Q: The target is a DUF1320 domain-containing protein from Ignavibacteria bacterium: MYSSREDFDKVINNDDLAALTGEQGDESLFAAIESADSIIDGYLSSVCTVLPLVNVPPVIRQLSIDIGLYNLHTRVQFKDIPEWVSKKYDNAIKMLRSISKGELILPGIIPEERLSKIIIGSDEKRTFK

The starting nanobody, numbered sequentially, is: DVQLVESGGGLVHPGGSLRLSCAASGRTSSIFAMGWFRQAPGKDREFVAAILLDIDYTYYADSVQGRFTISRDNDKNSVYLQMNSLKPEDTAVYYCAALDTPSVYWDDDDVDYWGRGTQVTVSS

The two are predicted to dock like this:
Amino acid sequence: MYSSREDFDKVINNDDLAALTGEQGDESLFAAIESADSIIDGYLSSVCTVLPLVNVPPVIRQLSIDIGLYNLHTRVQFKDIPEWVSKKYDNAIKMLRSISKGELILPGIIPEERLSKIIIGSDEKRTFK
Amino acid sequence: DVQLVESGGGLVHPGGSLRLSCAASGRTSSIFAMGWFRQAPGKDREFVAAILLDIDYTYYADSVQGRFTISRDNDKNSVYLQMNSLKPEDTAVYYCAALDTPSVYWDDDDVDYWGRGTQVTVSS
Repeated sequence: MYSSREDFDKVINNDDLAALTGEQGDESLFAAIESADSIIDGYLSSVCTVLPLVNVPPVIRQLSIDIGLYNLHTRVQFKDIPEWVSKKYDNAIKMLRSISKGELILPGIIPEERLSKIIIGSDEKRTFK
Repeated sequence: DVQLVESGGGLVHPGGSLRLSCAASGRTSSIFAMGWFRQAPGKDREFVAAILLDIDYTYYADSVQGRFTISRDNDKNSVYLQMNSLKPEDTAVYYCAALDTPSVYWDDDDVDYWGRGTQVTVSS
């Protein structure tokens, strides 16, 4: 998972989080994060061959938080999702689209073409040393 | 060339708040993203927060998530760091940083422009 319960404790108060997760508590939160991470991996798959990411950069953690928070709001029968939650989600998707098109460079991610050249033409021990 | 000028640093008690400002001037149309770093005495300079200027996407270091908010003013090419719930470990020189390349990677070597820094001291 790209984010954790502790990350959500920092961005939403405990009462609001409890209201969104209900009796299932952390089970509901982890499902929302897993769904968020699947969306992120879907976009990253065009620029990265090693997924899920092992070392999670701050931008990816933030994407997981923003999308996960949106997912939590959609699981309960609220008529309206708060505008700030929806805006963070919309901007997260815009960010992911820019990454998938190669318009933004992520830390620690090696393009599939470059990784393939390293693996095909040389000893694996030379990768990323 | 791009020039970055920080302001708003100072002394504040624990639990207090402070707002840092960074004004960009010069060839500001080339700036892709702006952000903040900090350097405490005897420590390496570390990433704090960033904002991508075209889509206003913001992200933060773990240590400041939920307490600090980065924002910007389109008309002035300025970014702000609202620092709430300040702790003694937030004491540092805070540096404005800018990227003119399309990257979300904020290592010291990848930053294109640095400000002079402004001191923030959190003391009980």

A: All structures and binding changes here are computed predictions, not observations.

Q: Does changing binder P to F at position 102 and Y to K at 105 bring stronger binding? In CDR3, P102 shares a backbone hydrogen bond with target I105, and Y105 rests against target P107.

A: No, predicted binding weakens greatly. No reliable pose emerges to show why.

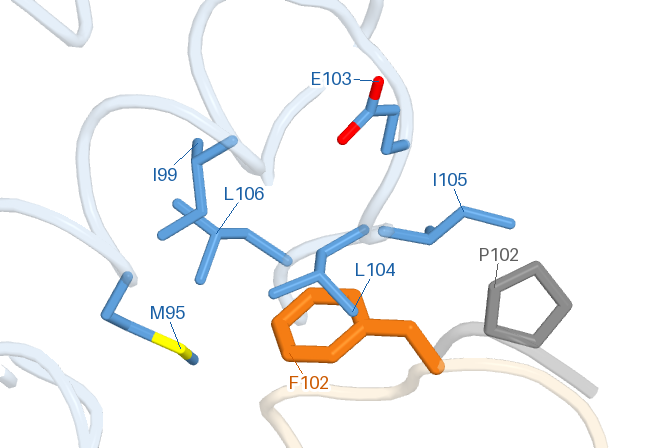
P to F at 102, overlaid on the earlier pose, with the old side chain gray, the new orange, and target residues including L104 and I105 blue. Here and below, any dashes link polar atoms that lie close in one sampled model; the text counts only contacts that most of the models share.

Q: Do F to M at position 32 and Y to F at 57 make a weaker binder? In CDR1, F32 touches target L104. In CDR2, Y57 lies among target Q62, L63, N91, A92 and M95, hydrogen bonding to D66 and the L63 backbone.

A: Yes, a far weaker one in the prediction, with no trustworthy placement. Phenylalanine lacks the hydroxyl for those bonds, which may matter, but either change could be responsible.

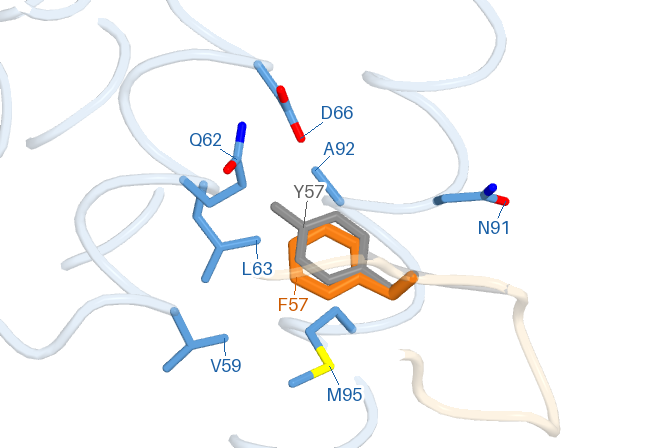
Y to F at 57, overlaid on the earlier pose near target L63, D66 and M95.

Q: Does F to Y at position 32 alone, beside target L104, weaken or strengthen binding?

A: It weakens predicted binding and leaves the pose uncertain. A hydroxyl may be unwelcome beside that nonpolar leucine.

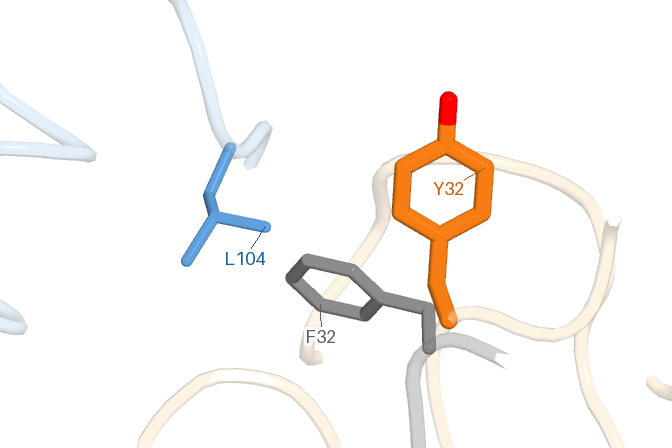
F to Y at 32, with target L104.

Q: Does P to Y at position 102, where the backbone bonds to target I105, improve binding?

A: No, computed binding falls sharply, without a dependable pose. Proline's ring may hold the loop in shape for that bond, or an aromatic may simply not fit.

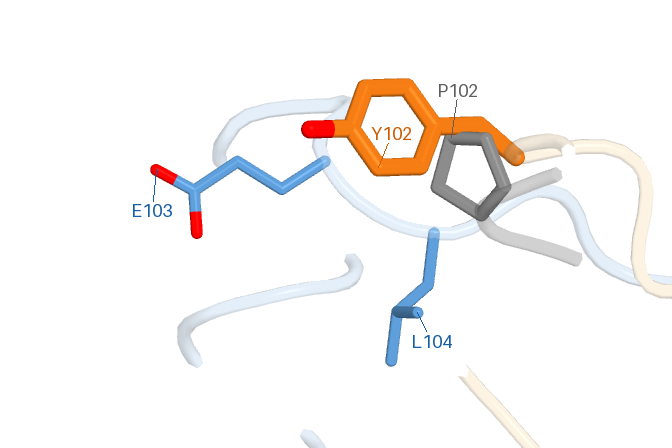
P to Y at 102, overlaid on the earlier pose near target E103 and L104.

Q: Does L to I at position 52 make a weaker binder? This CDR2 leucine touches target M95 and L104.

A: Not weaker; it is predicted to be stronger, and becomes the incumbent. I52 keeps only target M95, while binder V104 picks up target L104 and binder I55 settles against target N91. Binder D62 switches its salt bridge from target R61 to K10. Branching nearer the backbone may let neighbouring residues fit better.

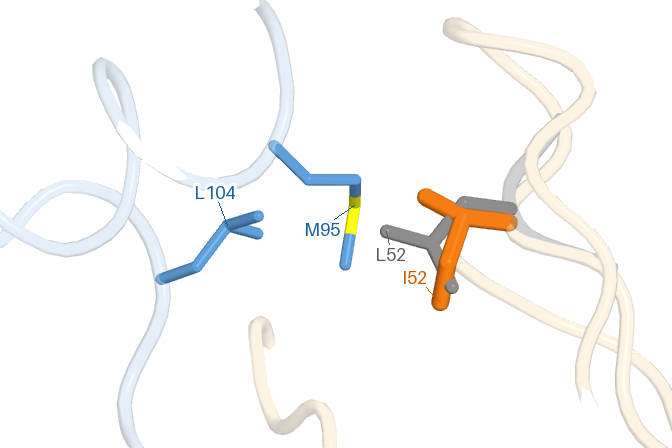
L to I at 52, with target M95 and L104.

Q: Do V to I at position 104 and Y to W at 105 weaken or strengthen binding? V104 touches target V59, M95, L104 and L106 and bonds to the I105 backbone; binder Y105 meets target P107.

A: Neither; modelled binding is about steady, so the incumbent stays. The larger side chains add target I99 and P57 respectively, and binder D62 switches back to target R61. Extra contact brings no evident gain.

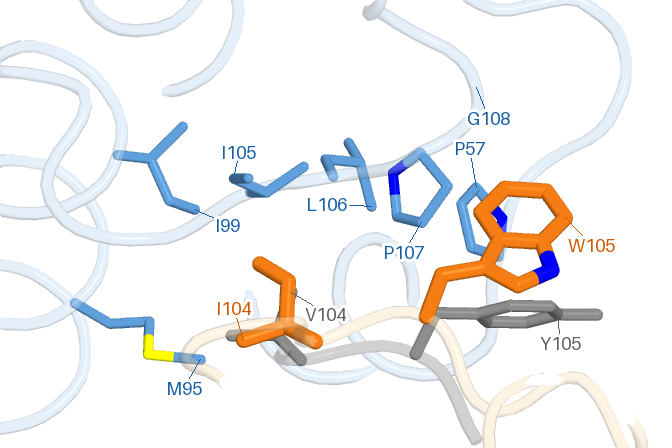
V to I at 104 and Y to W at 105, with target residues including P57, I99 and P107.

Q: Does T to V at position 58, a CDR2 residue grazing target Q62, beat the incumbent?

A: No, predicted binding roughly matches, and the change is dropped. Valine also just brushes Q62, suggesting the threonine hydroxyl contributes little. Binder D62 again trades its bridge to target K10 for R61.

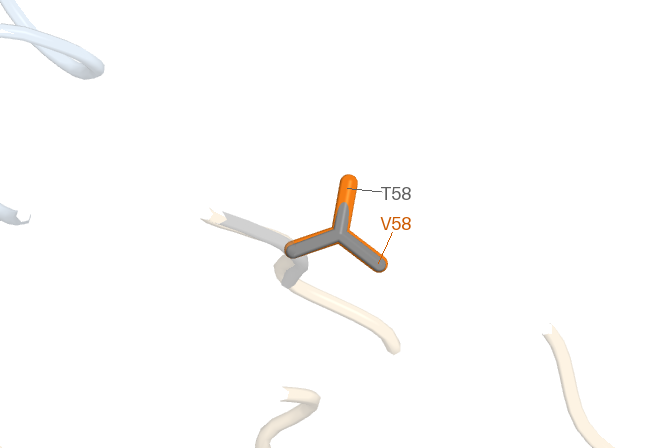
T to V at 58, with no target residue near enough to draw.

Q: Is the binder weaker with S to N at position 103? This CDR3 serine only skims target I105 and P107.

A: It is stronger, in fact, by prediction, and is the new incumbent. N103 lies against target P107, binder P102 gains target L104, and binder Y105 gains target L106. Binder D62 loses its bridge to target K10, and binder V104 loses target V59. The longer amide side chain may seat the loop more snugly.

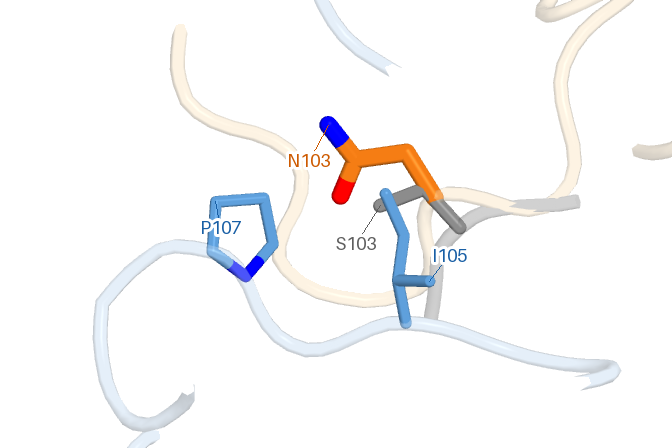
S to N at 103 near target I105 and P107, with the old binder overlaid on the new pose.

Q: Does D to G at position 107, a CDR3 residue without lasting target contact, weaken or strengthen binding?

A: Neither; computed binding holds about level, and the incumbent stays. Glycine finds no steady partner either.

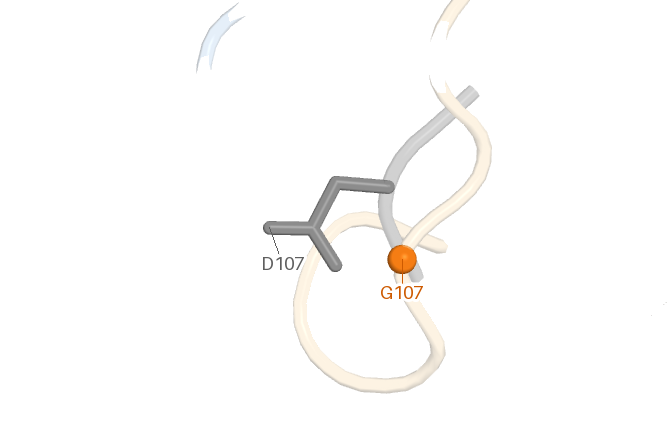
D to G at 107, with no target residue near enough to draw.

Q: Do I to F at position 52 and D to E at 110 bring stronger binding? I52 touches target M95, while D110 in CDR3 grazes target P107.

A: No, predicted binding weakens greatly. F52 reaches target M95 and L104, but binder F32 loses L104, and E110 has no stable contact. The new ring may crowd out F32, though the two changes are not separated.

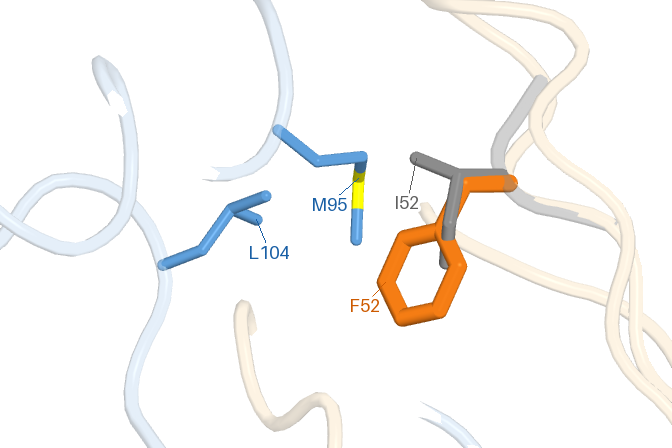
I to F at 52, with target M95 and L104.

Q: Do T to A at position 58 and T to S at 101 make a weaker binder? T58 brushes target Q62 and K88; T101 in CDR3 has no regular partner.

A: Not weaker, just about equivalent in the prediction, so neither is kept. A58 grazes only target Q62, and S101 remains unengaged.

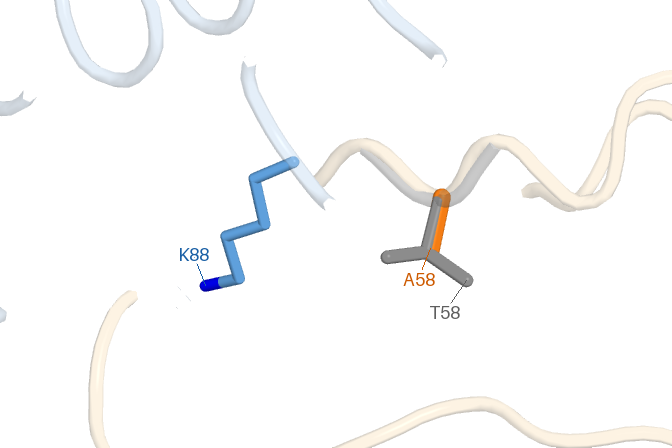
T to A at 58, with target K88.

Q: Do T to S at position 58 and V to A at 104 weaken or strengthen binding? T58 skims target Q62 and K88; V104 touches target L104 and L106 and bonds to the I105 backbone.

A: They strengthen predicted binding, and both carry forward. S58 grazes target Q62. A104 keeps the backbone bond and target L104, exchanging L106 for V59. A smaller side chain may let the loop sit closer, but neither change can be credited alone.

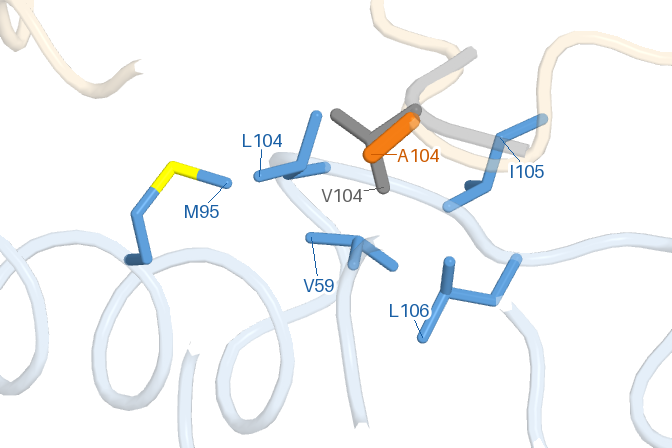
V to A at 104, with target residues including V59, L104 and I105.

Q: Do Y to W at position 57 and Y to F at 59 improve on the incumbent? Y57, nestled against target N91, A92 and M95, hydrogen bonds to D66 and the Q62 and L63 backbones. Binder Y59 covers target P58, V59 and Q62.

A: No, modelled binding drops steeply, with no credible pose. Both hydroxyls disappear, and tryptophan may be too bulky for this site.

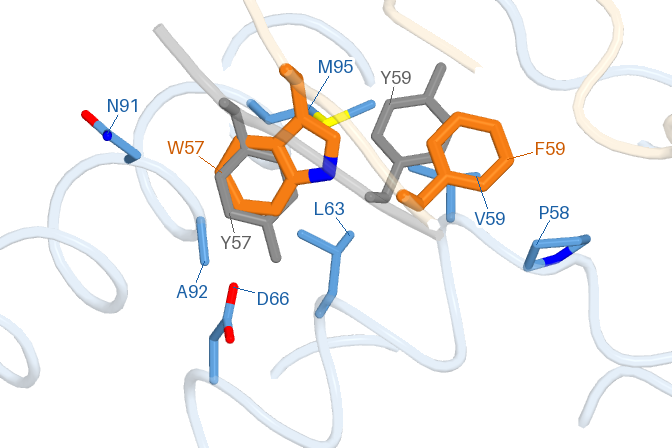
Y to W at 57 and Y to F at 59, with target residues including P58, D66 and M95.

Q: Is the binder weaker with Y to K at position 57 and A to S at 104? Y57 holds that network around target D66; A104 meets target V59, L104 and the I105 backbone.

A: Yes, far weaker by prediction, and its placement is unresolved. Lysine could in principle pair with D66, but probably cannot replace the ring's packing. Serine also adds polarity among nonpolar neighbours.

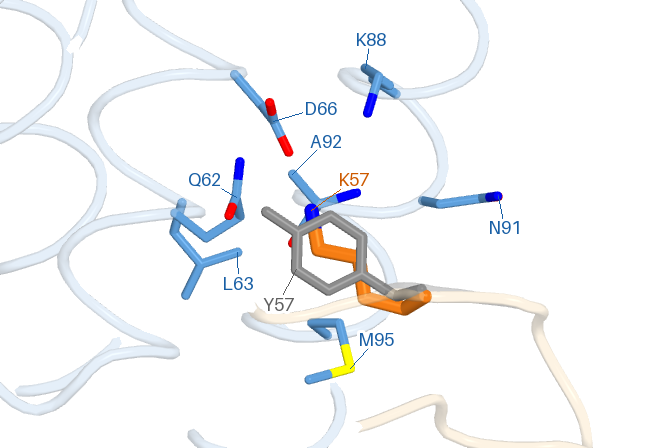
Y to K at 57, overlaid on the earlier pose near target L63, D66 and M95.

Q: Do I to T at position 55 and Y to R at 59 weaken or strengthen binding? In CDR2, I55 touches target N91, K94 and M95, with a backbone hydrogen bond to N91. Y59 lies on target P58, V59 and Q62.

A: They weaken computed binding severely, leaving no reliable contacts to read. Both changes reduce hydrophobic character, a plausible cause, though their shares are unknown.

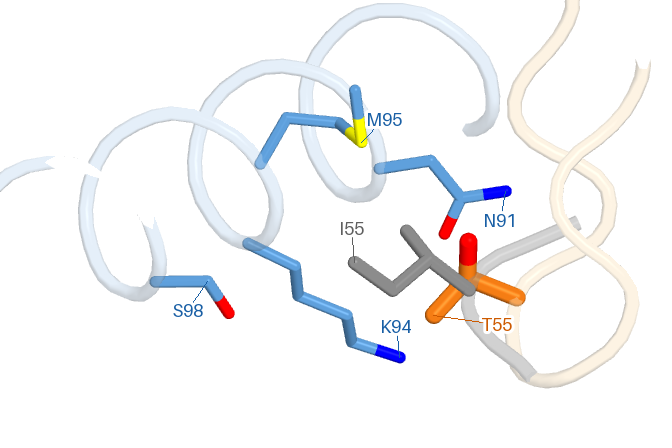
I to T at 55, overlaid on the earlier pose near target N91, K94 and M95.

Q: Which design is best overall?

A: The incumbent, with L to I at 52, T to S at 58, S to N at 103 and V to A at 104, is predicted to bind far better than the start: DVQLVESGGGLVHPGGSLRLSCAASGRTSSIFAMGWFRQAPGKDREFVAAIILDIDYSYYADSVQGRFTISRDNDKNSVYLQMNSLKPEDTAVYYCAALDTPNAYWDDDDVDYWGRGTQVTVSS

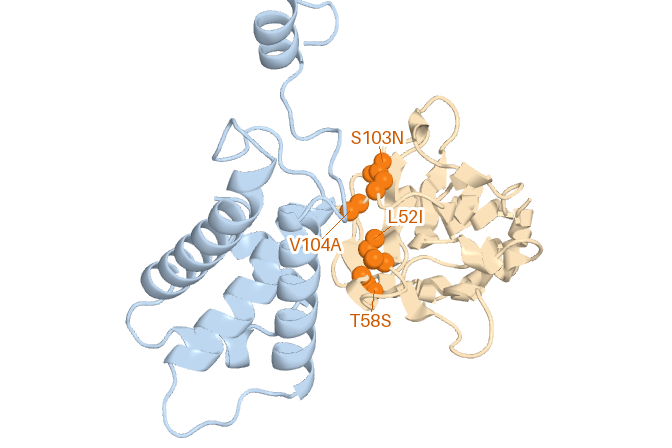
The final complex, with the target pale blue, the binder pale orange and changed side chains as orange spheres.

Q: What does this target want from a binder?

A: Against the target's helices, the predictions favor binder Y57, with its ring beside target M95 and its hydroxyl at D66, flanked by nonpolar I52 and I55 and aromatic Y59. Along the target's loop from L104 to G108, they favor binder F32, P102, N103, a small nonpolar residue at 104 (alanine, alongside S58) and an aromatic at 105. Positions 102 and 104 supply backbone bonds to target I105.

They disfavor aromatics at 102 and tyrosine at 32. Replacing Y57 or Y59, or putting phenylalanine at 52, also looks risky, though that evidence comes from paired changes. Binder positions 58, 101 and 107 appear tolerant of the substitutions tried.